User: How can an antibody grip a small protein surface where cysteines, a histidine and charged groups sit among short nonpolar side chains? The target is the copper resistance protein CopZ from Pseudomonadota, and the binder is an antibody Fv.

Target sequence: MPTFDVRGMTCGHCVKAVTASIHELDPAARVDVDLAGGVVKVESDRPAEAIANAIVEAGYEARPVS

Starting design: VH: EVKLEESGGGLVQPGGSLKLSCAASGFTLSDYFMSWVRQTPDKRLELVAATFSGPDLTYYPDSVKGRFTISRDRAKNTLYLQMSSLKSEDTAMYYCTRSEPHSPAPYAYWGQGTLVTVSA VL: DIVMTQSQKFMSTSVGDRVTVTCKASQNVLNILAWYQQKPGQSPKGLIYSATNRYSGVPDRFIGSGSGTDFTLTISNVQSGDLAEYFCQQDYTEHDTFGAGTKLELK

Backbone model:
């Protein structure tokens, strides 16, 4: 399960933007956001690089952790 | 000065369609998170559509997904809500709202609202 | 979905009083909770975000508190202009949700 360290994500509407961008890439993805830890976990068949790019397109910095 | 002015509400029969407009002034609409929030007659507030800064990404709750479409026109600096297959449950005051992409404060600005009534 | 419960639908108060409005979330929403004020005939207006921070222009007599599932909005030195409906809202999940409101009335 790819996990991403996401910077700049400080609030729930940021979660909304990140989740929307990931679902544009993979509508079936399950997205679990830990705002306190700044971590996003994604259940998806898509490559980690594509998911990270989706998070960057939402306006946040993303780094794979796993 | 930030202003949001909604229009396009009215009386429509079930199954009908309406397109709401929100004219924005004092800011560039595409730089912000924009949303439609409705208030039903029992005063309950709910998000029905959102779009985000940058790419043309959208969000819809399940209650309206497939029936409502949020969009914007950069040249007119105007946000739209295209509503179709309308139901009596969609009767509400529809507000245009602005949220800041880098601020924790949601729905910082609200328009005056436009009333949609869905009645046979 | 996260259910936001405002158990007090109506509250009576007098000018100069201190009143506390409560909001309970069905799940932990951290501090990602907002309060809105809606005066009769007007659109909602943001009061508090992140549980404790005031929106620009909000008087410091509006005090937000709480975290996790239990939140309060305290209005000190109530003024006639504060007679309105107050809504809490979680902004923690993609599908943000609002409480049903608490209407503040003059005794």
């Amino acid at each position: 399960m790819p996990t991403f360290d996401v910077r700049g994500m400080t609030c729930g509407h940021c979660v909304k933007a990140v989740t929307a961008s990931i679902h544009e890439l993979d509508p079936a993805a399950r997205v679990d956001v830990d705002l306190a830890g700044g971590v996003v976990k994604v259940e998806s068949d898509r490559p980690a690089e594509a998911i990270a790019n989706a998070i960057v397109e939402a306006g946040y910095e993303a780094r794979p952790v796993s | 000065e930030v202003k949001l002015e909604e229009s396009g509400g009215g009386l429509v029969q079930p199954g009908g369609s309406l397109k709401l407009s929100c004219a924005a002034s004092g800011f560039t609409l595409s730089d912000y998170f924009m949303s439609w929030v409705r208030q039903t007659p029992d005063k309950r507030l709910e998000l029905v559509a959102a779009t985000f800064s940058g790419p043309d990404l959208t969000y819809y709750p399940d209650s309206v997904k497939g029936r409502f479409t949020i969009s914007r026109d950069r040249a007119k600096n105007t946000l739209y809500l295209q509503m179709s297959s309308l139901k009596s449950e969609d009767t509400a005051m529809y507000y245009c709202t602005r949220s800041e992409p880098h601020s924790p404060a949601p729905y910082a600005y609200w328009g005056q609202g436009t009333l949609v009534t869905v009645s046979a | 979905d996260i259910v936001m419960t405002q158990s007090q639908k109506f509250m009576s108060t007098s000018v100069g009083d201190r009143v506390t409005v409560t909001c309970k979330a069905s799940q932990n929403v951290l501090n990602i909770l907002a309060w809105y004020q809606q005066k009769p005939g007007q659109s909602p207006k943001g009061l508090i975000y992140s549980a404790t921070n005031r929106y620009s222009g909000v008087p410091d007599r509006f005090i937000g508190s709480g975290s996790g599932t239990d939140f309060t909005l305290t209005i000190s030195n109530v003024q006639s202009g504060d007679l309105a409906e107050y809504f809490c809202q979680q902004d923690y999940t993609e599908h943000d949700t609002f409480g049903a409101g608490t209407k503040l009335e003059l005794k």

Expert: It has to cover that surface while compensating any polar groups it takes out of water. The structures and the effect of every mutation here are inferred from computed predictions of the interface, not measured. Numbering is sequential along each chain, with antibody residues marked heavy or light.

The starting Fv lies mainly against a target helix. Its heavy loops meet target H13, K16, A17 and S21, while its light loops reach target G12, H13, K16, T19 and L35.

User: What does heavy F33W + light T93S do?

Expert: The calculation favors this candidate, which becomes the running best. Heavy F33, in CDR-H1, rests against target H13 and A17, and tryptophan keeps both while reaching target C14. In CDR-L3, light T93 only grazes target K16, and serine grazes G12 as well. The broader indole plausibly covers the helix better, though the mutations cannot be credited separately.

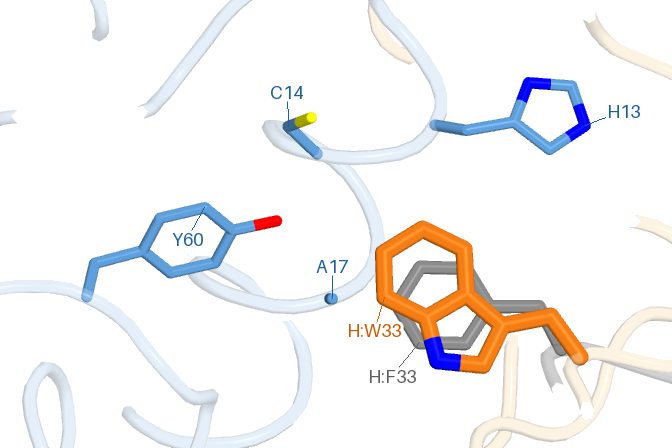
Heavy F33W beside target H13, C14, A17 and Y60, with the old side chain gray, the new one orange and target residues blue. Dashes in these pictures mark polar contacts in a single prediction; some don't hold up in repeat predictions, and the text doesn't count them.

User: How about light D91Y + E94L?

Expert: It is strongly disfavored. In CDR-L3, light D91 hydrogen-bonds to target G12 and H13 and forms a salt bridge with K16, while light E94 lies against target K16 and T19. The candidate has no reliable predicted pose, so its contacts are unknown. Exchanging acids for uncharged, greasier side chains probably suits this polar patch poorly.

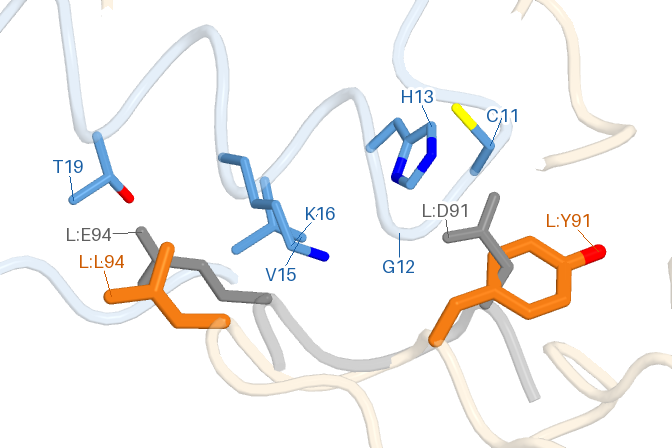
Light D91Y + E94L with target C11, G12, H13, V15, K16 and T19.

User: And heavy F52Y?

Expert: The calculation disfavors it, so phenylalanine stays. Heavy F52, in CDR-H2, sits against target K16 and A17. Tyrosine adds only a hydroxyl, yet the complex can no longer be placed with confidence. That hydroxyl may lack room or a hydrogen-bond partner.

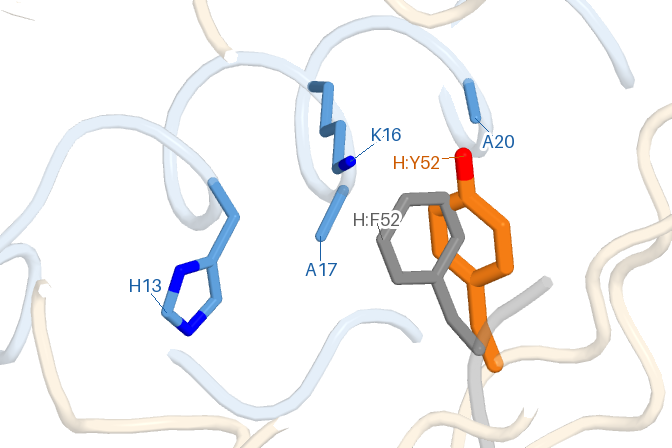
Heavy F52Y near target H13, K16, A17 and A20.

User: What happens with heavy S99F + H102P?

Expert: This CDR-H3 pair is favored, and both mutations are carried forward. Heavy S99 hardly reaches target H13, whereas phenylalanine presses against C11 and H13. Heavy H102 touches target G59 and hydrogen-bonds to Y60, and proline gives up those contacts. The new aromatic packing may outweigh that loss, or proline may help by stiffening the loop.

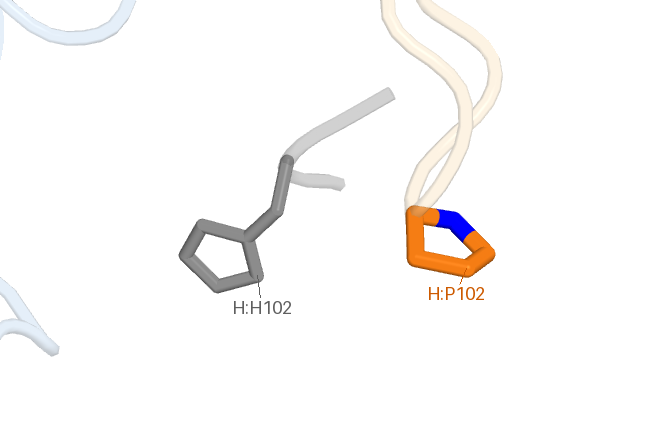
Heavy H102P, with the old binder laid onto the new pose and no target residue close enough to draw.

User: What about heavy S35A + F99M?

Expert: It is disfavored, and the running best stands. Heavy S35, in CDR-H1, loses its faint touch on target H13. Methionine at heavy 99 still meets target H13 but no longer C11. Heavy Y107 gains a hydrogen bond to target H13, apparently too little compensation. A flat ring may fill this spot better than a flexible chain, although the alanine could share the blame.

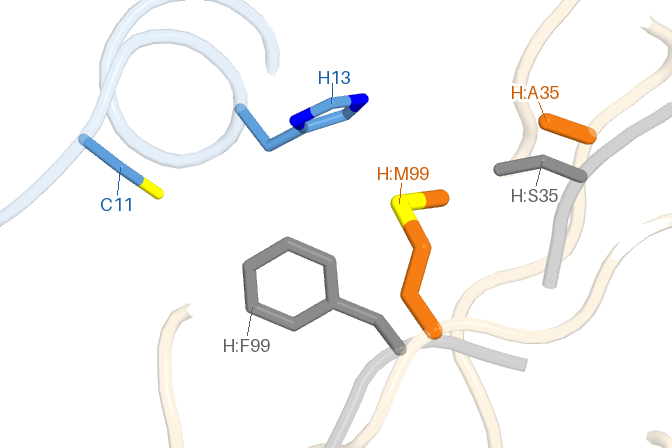
Heavy S35A + F99M beside target C11 and H13.

User: How does heavy F99S + light L30A fare?

Expert: The calculation strongly disfavors it. Serine at heavy 99 merely brushes target H13, where the ring covers C11 and H13. In CDR-L1, light L30 leans on target A36, and alanine makes no lasting contact. Both mutations remove nonpolar packing, which probably accounts for the drop.

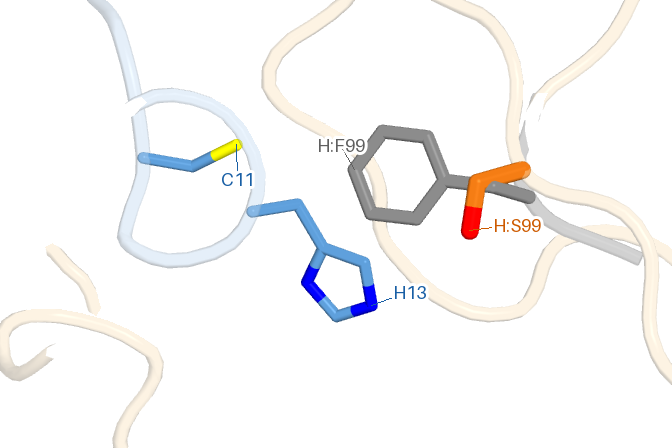
Heavy F99S with target C11 and H13.

User: And heavy F99S + light S93N?

Expert: This candidate is also strongly disfavored, and its pose is too uncertain to read. It removes the ring from target C11 and H13 and puts a larger amide where light S93 skims target G12 and K16. Losing the ring is a likely cause, but asparagine may contribute.

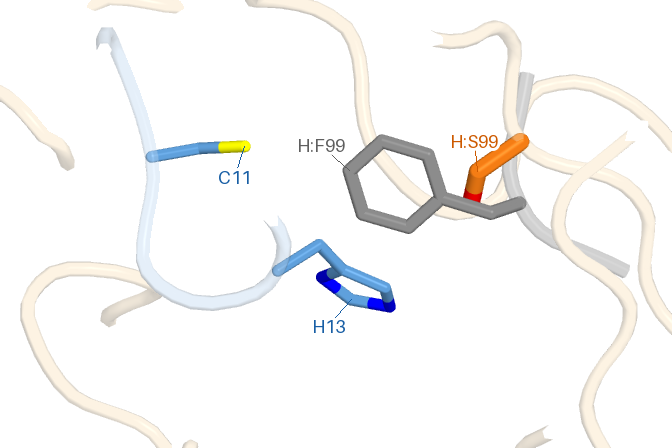
Target C11 and H13 around heavy F99S.

User: What does light D96K do?

Expert: It is disfavored by a wide margin. Light D96, in CDR-L3, forms a salt bridge with target K16, and with lysine there no dependable pose emerges. As a lone mutation, it points clearly at this position. The natural inference is that attraction to the target lysine turns into repulsion.

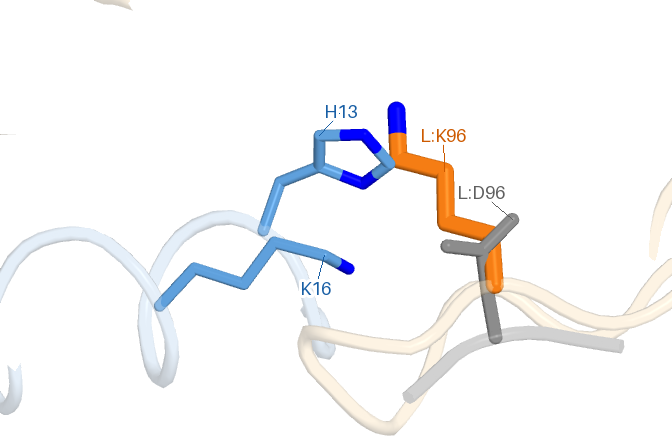
Light D96K laid onto the earlier design's pose, near target H13 and K16.

User: What about heavy T58A + F99S?

Expert: The calculation strongly disfavors the pair and gives no trustworthy arrangement. Heavy T58, in CDR-H2, only grazes target A20, while heavy F99 covers target C11 and H13. F99S accompanies a large drop with each different partner, which makes it the likely common cause, though it is not tested alone.

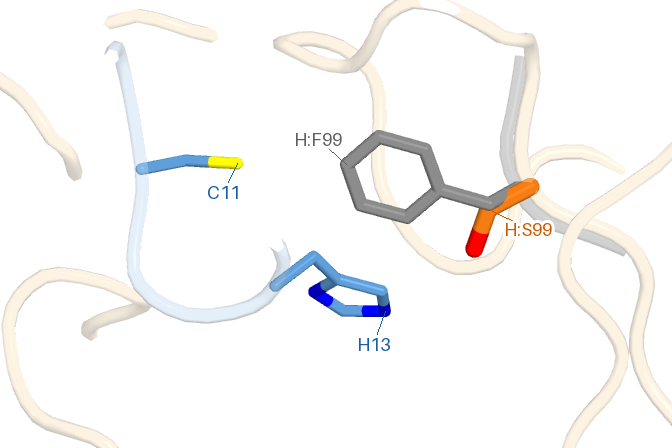
Heavy F99S next to target C11 and H13.

User: How about light L30F + E94P?

Expert: It is strongly disfavored. Phenylalanine at light 30 meets target A36, just as leucine does. Proline at light 94 keeps the contact with target V15 and the backbone hydrogen bond to K16, but loses glutamate's packing against K16 and T19. Less reach, a lost negative charge or a constrained loop could each matter, and a cost from the phenylalanine cannot be excluded.

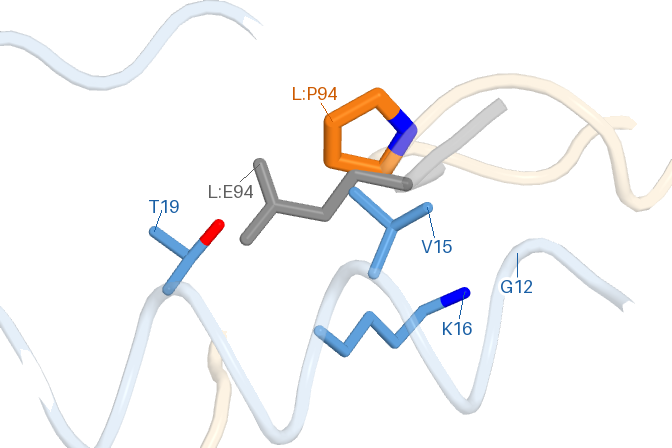
Light E94P with target G12, V15, K16 and T19.

User: What happens with heavy Y59W?

Expert: The calculation favors it, and tryptophan joins the running best. This CDR-H2 position lies against target K16 before and after, so the contacts alone do not explain the gain. Lysine has a long hydrocarbon stem beneath its charge, which the larger ring may cover more fully.

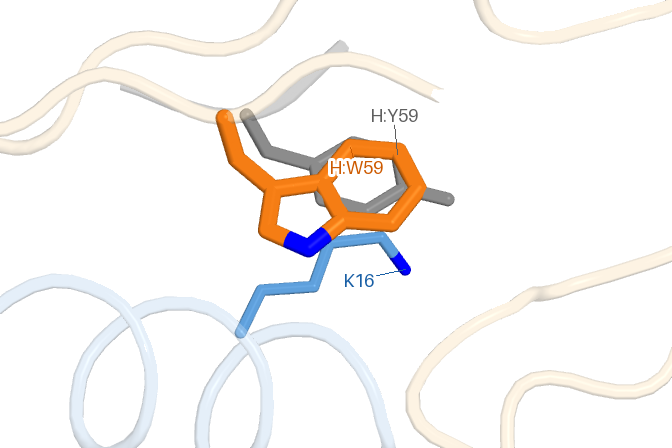
Heavy Y59W beside target K16.

User: And heavy L29I + P55R?

Expert: The calculation is about indifferent, so neither is kept. Heavy 29, in CDR-H1, has no stable target contact either way. Heavy P55, in CDR-H2, just brushes target E57, whereas arginine hydrogen-bonds to target S21 and forms salt bridges with E24 and E57. Those attractions may only repay the cost of desolvating the charges and immobilizing a long side chain.

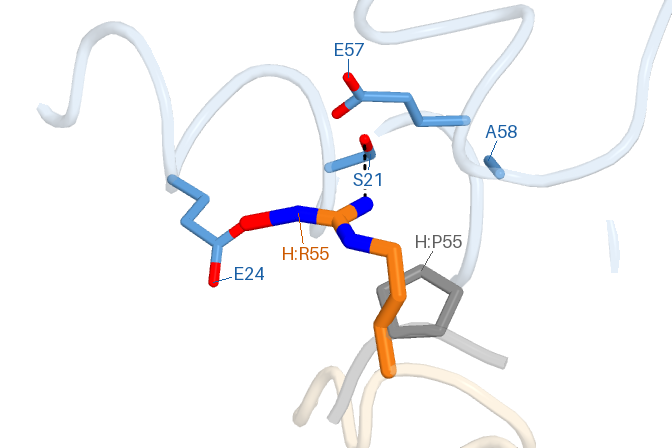
Heavy P55R with target S21, E24, E57 and A58.

User: What does heavy P101S do?

Expert: It comes out about level, and proline stays. Neither residue at this CDR-H3 position holds a contact with the target, which fits the lack of effect.

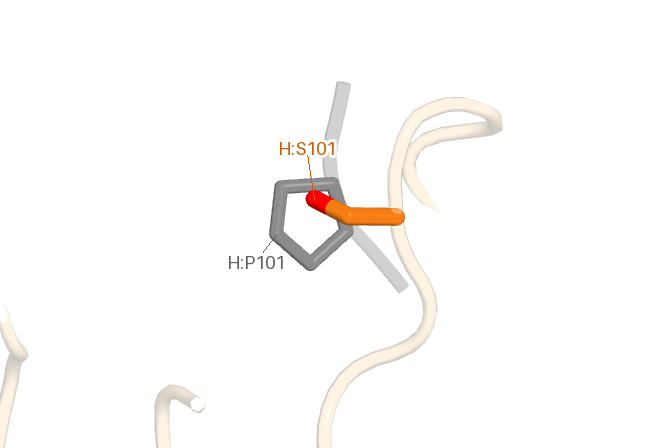
Heavy P101S, with no target residue near enough to draw.

User: How does heavy W59Y + light S93N fare?

Expert: It is strongly disfavored. Heavy 59 still rests on target K16 and light 93 still skims target G12 and K16, so the contacts offer no explanation. Undoing the favored tryptophan presumably costs something, and the size of the drop suggests that asparagine adds its own penalty.

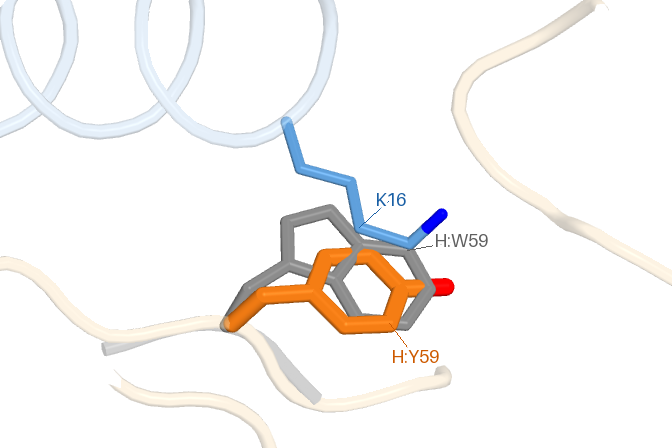
Heavy W59Y beside target K16.

User: What about heavy Y107L + light D91A?

Expert: The calculation disfavors this candidate heavily. Heavy Y107, in CDR-H3, lies against target H13, and leucine loses that contact. Alanine at light 91 retains the backbone hydrogen bond with target G12, but gives up aspartate's packing on C11, G12 and H13, its hydrogen bond to H13 and its salt bridge with K16. Both mutations strip partners from the target histidine, so either could be responsible.

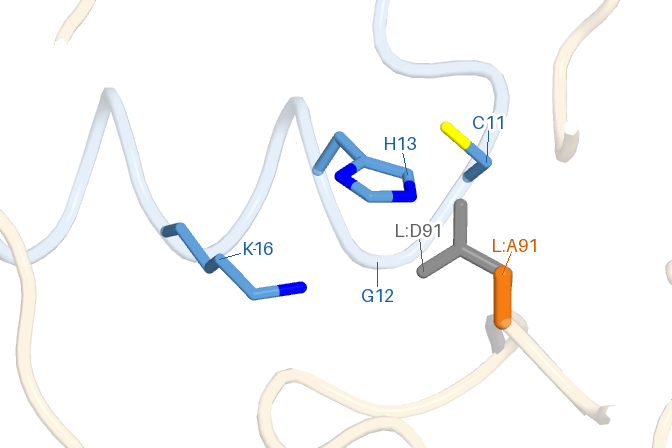
Light D91A with target C11, G12, H13 and K16.

User: And light D91T + E94D?

Expert: It is strongly disfavored, with no pose reliable enough to interpret. Threonine lacks the charge that pairs light D91 with target K16. Aspartate at light 94 keeps its charge but is shorter, and may not reach across target V15, K16 and T19 as glutamate does. Their separate effects are unknown.

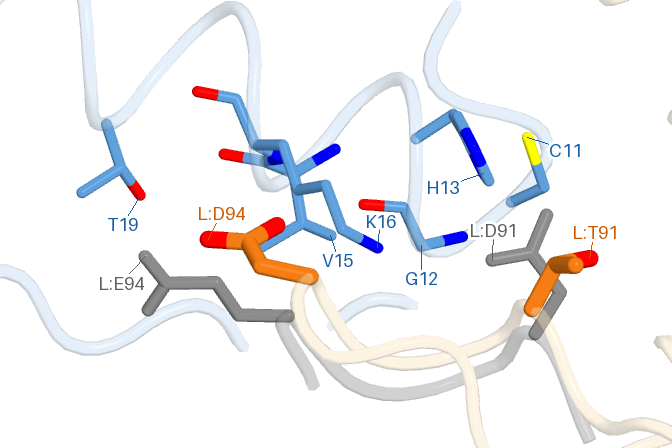
Light D91T + E94D laid onto the earlier design's pose, with target C11, G12, H13, V15, K16 and T19.

User: Which design is best overall?

Expert: It carries heavy F33W + Y59W + S99F + H102P and light T93S. The calculation strongly favors it over the start, with moderate confidence in the predicted interface. Whether it really binds is unknown.

Final design: VH: EVKLEESGGGLVQPGGSLKLSCAASGFTLSDYWMSWVRQTPDKRLELVAATFSGPDLTWYPDSVKGRFTISRDRAKNTLYLQMSSLKSEDTAMYYCTRFEPPSPAPYAYWGQGTLVTVSA VL: DIVMTQSQKFMSTSVGDRVTVTCKASQNVLNILAWYQQKPGQSPKGLIYSATNRYSGVPDRFIGSGSGTDFTLTISNVQSGDLAEYFCQQDYSEHDTFGAGTKLELK

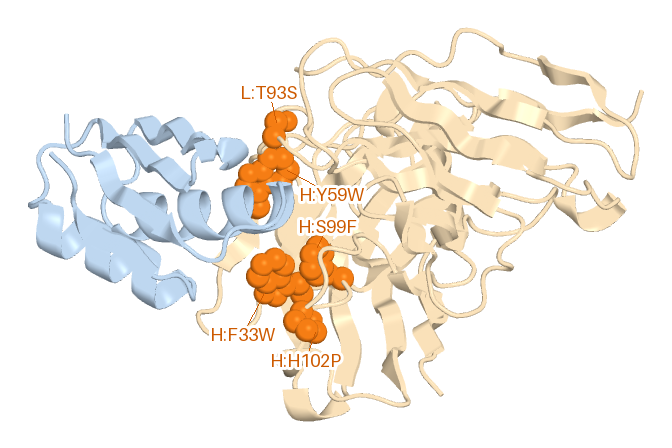
The whole final complex, with the target pale blue, the binder pale orange and side chains that differ from the start as orange spheres.

User: What does this target want from a binder?

Expert: The predictions favor surrounding target H13 and K16 with aromatic rings from the heavy chain and acids from the light chain. Heavy W33, F99 and Y107 gather around the histidine, while heavy F52 and W59 lie against the lysine. Light D91 and D96 pair with the lysine's charge, with D91 also hydrogen-bonding to the histidine, and light E94 stretches along target V15, K16 and T19. Nearby, light L30 and Y92 cover target A36 and L35.

The clearest preferences, from single mutations, are tryptophan over tyrosine at heavy 59, phenylalanine over tyrosine at heavy 52, and aspartate over lysine at light 96. Paired mutations suggest avoiding loss of the ring at heavy 99, replacement of light D91 or E94, and asparagine at light 93. Extra salt bridges to target E24 and E57 bring no evident gain, so the predictions favor close aromatic packing and matched charge at the center of the site.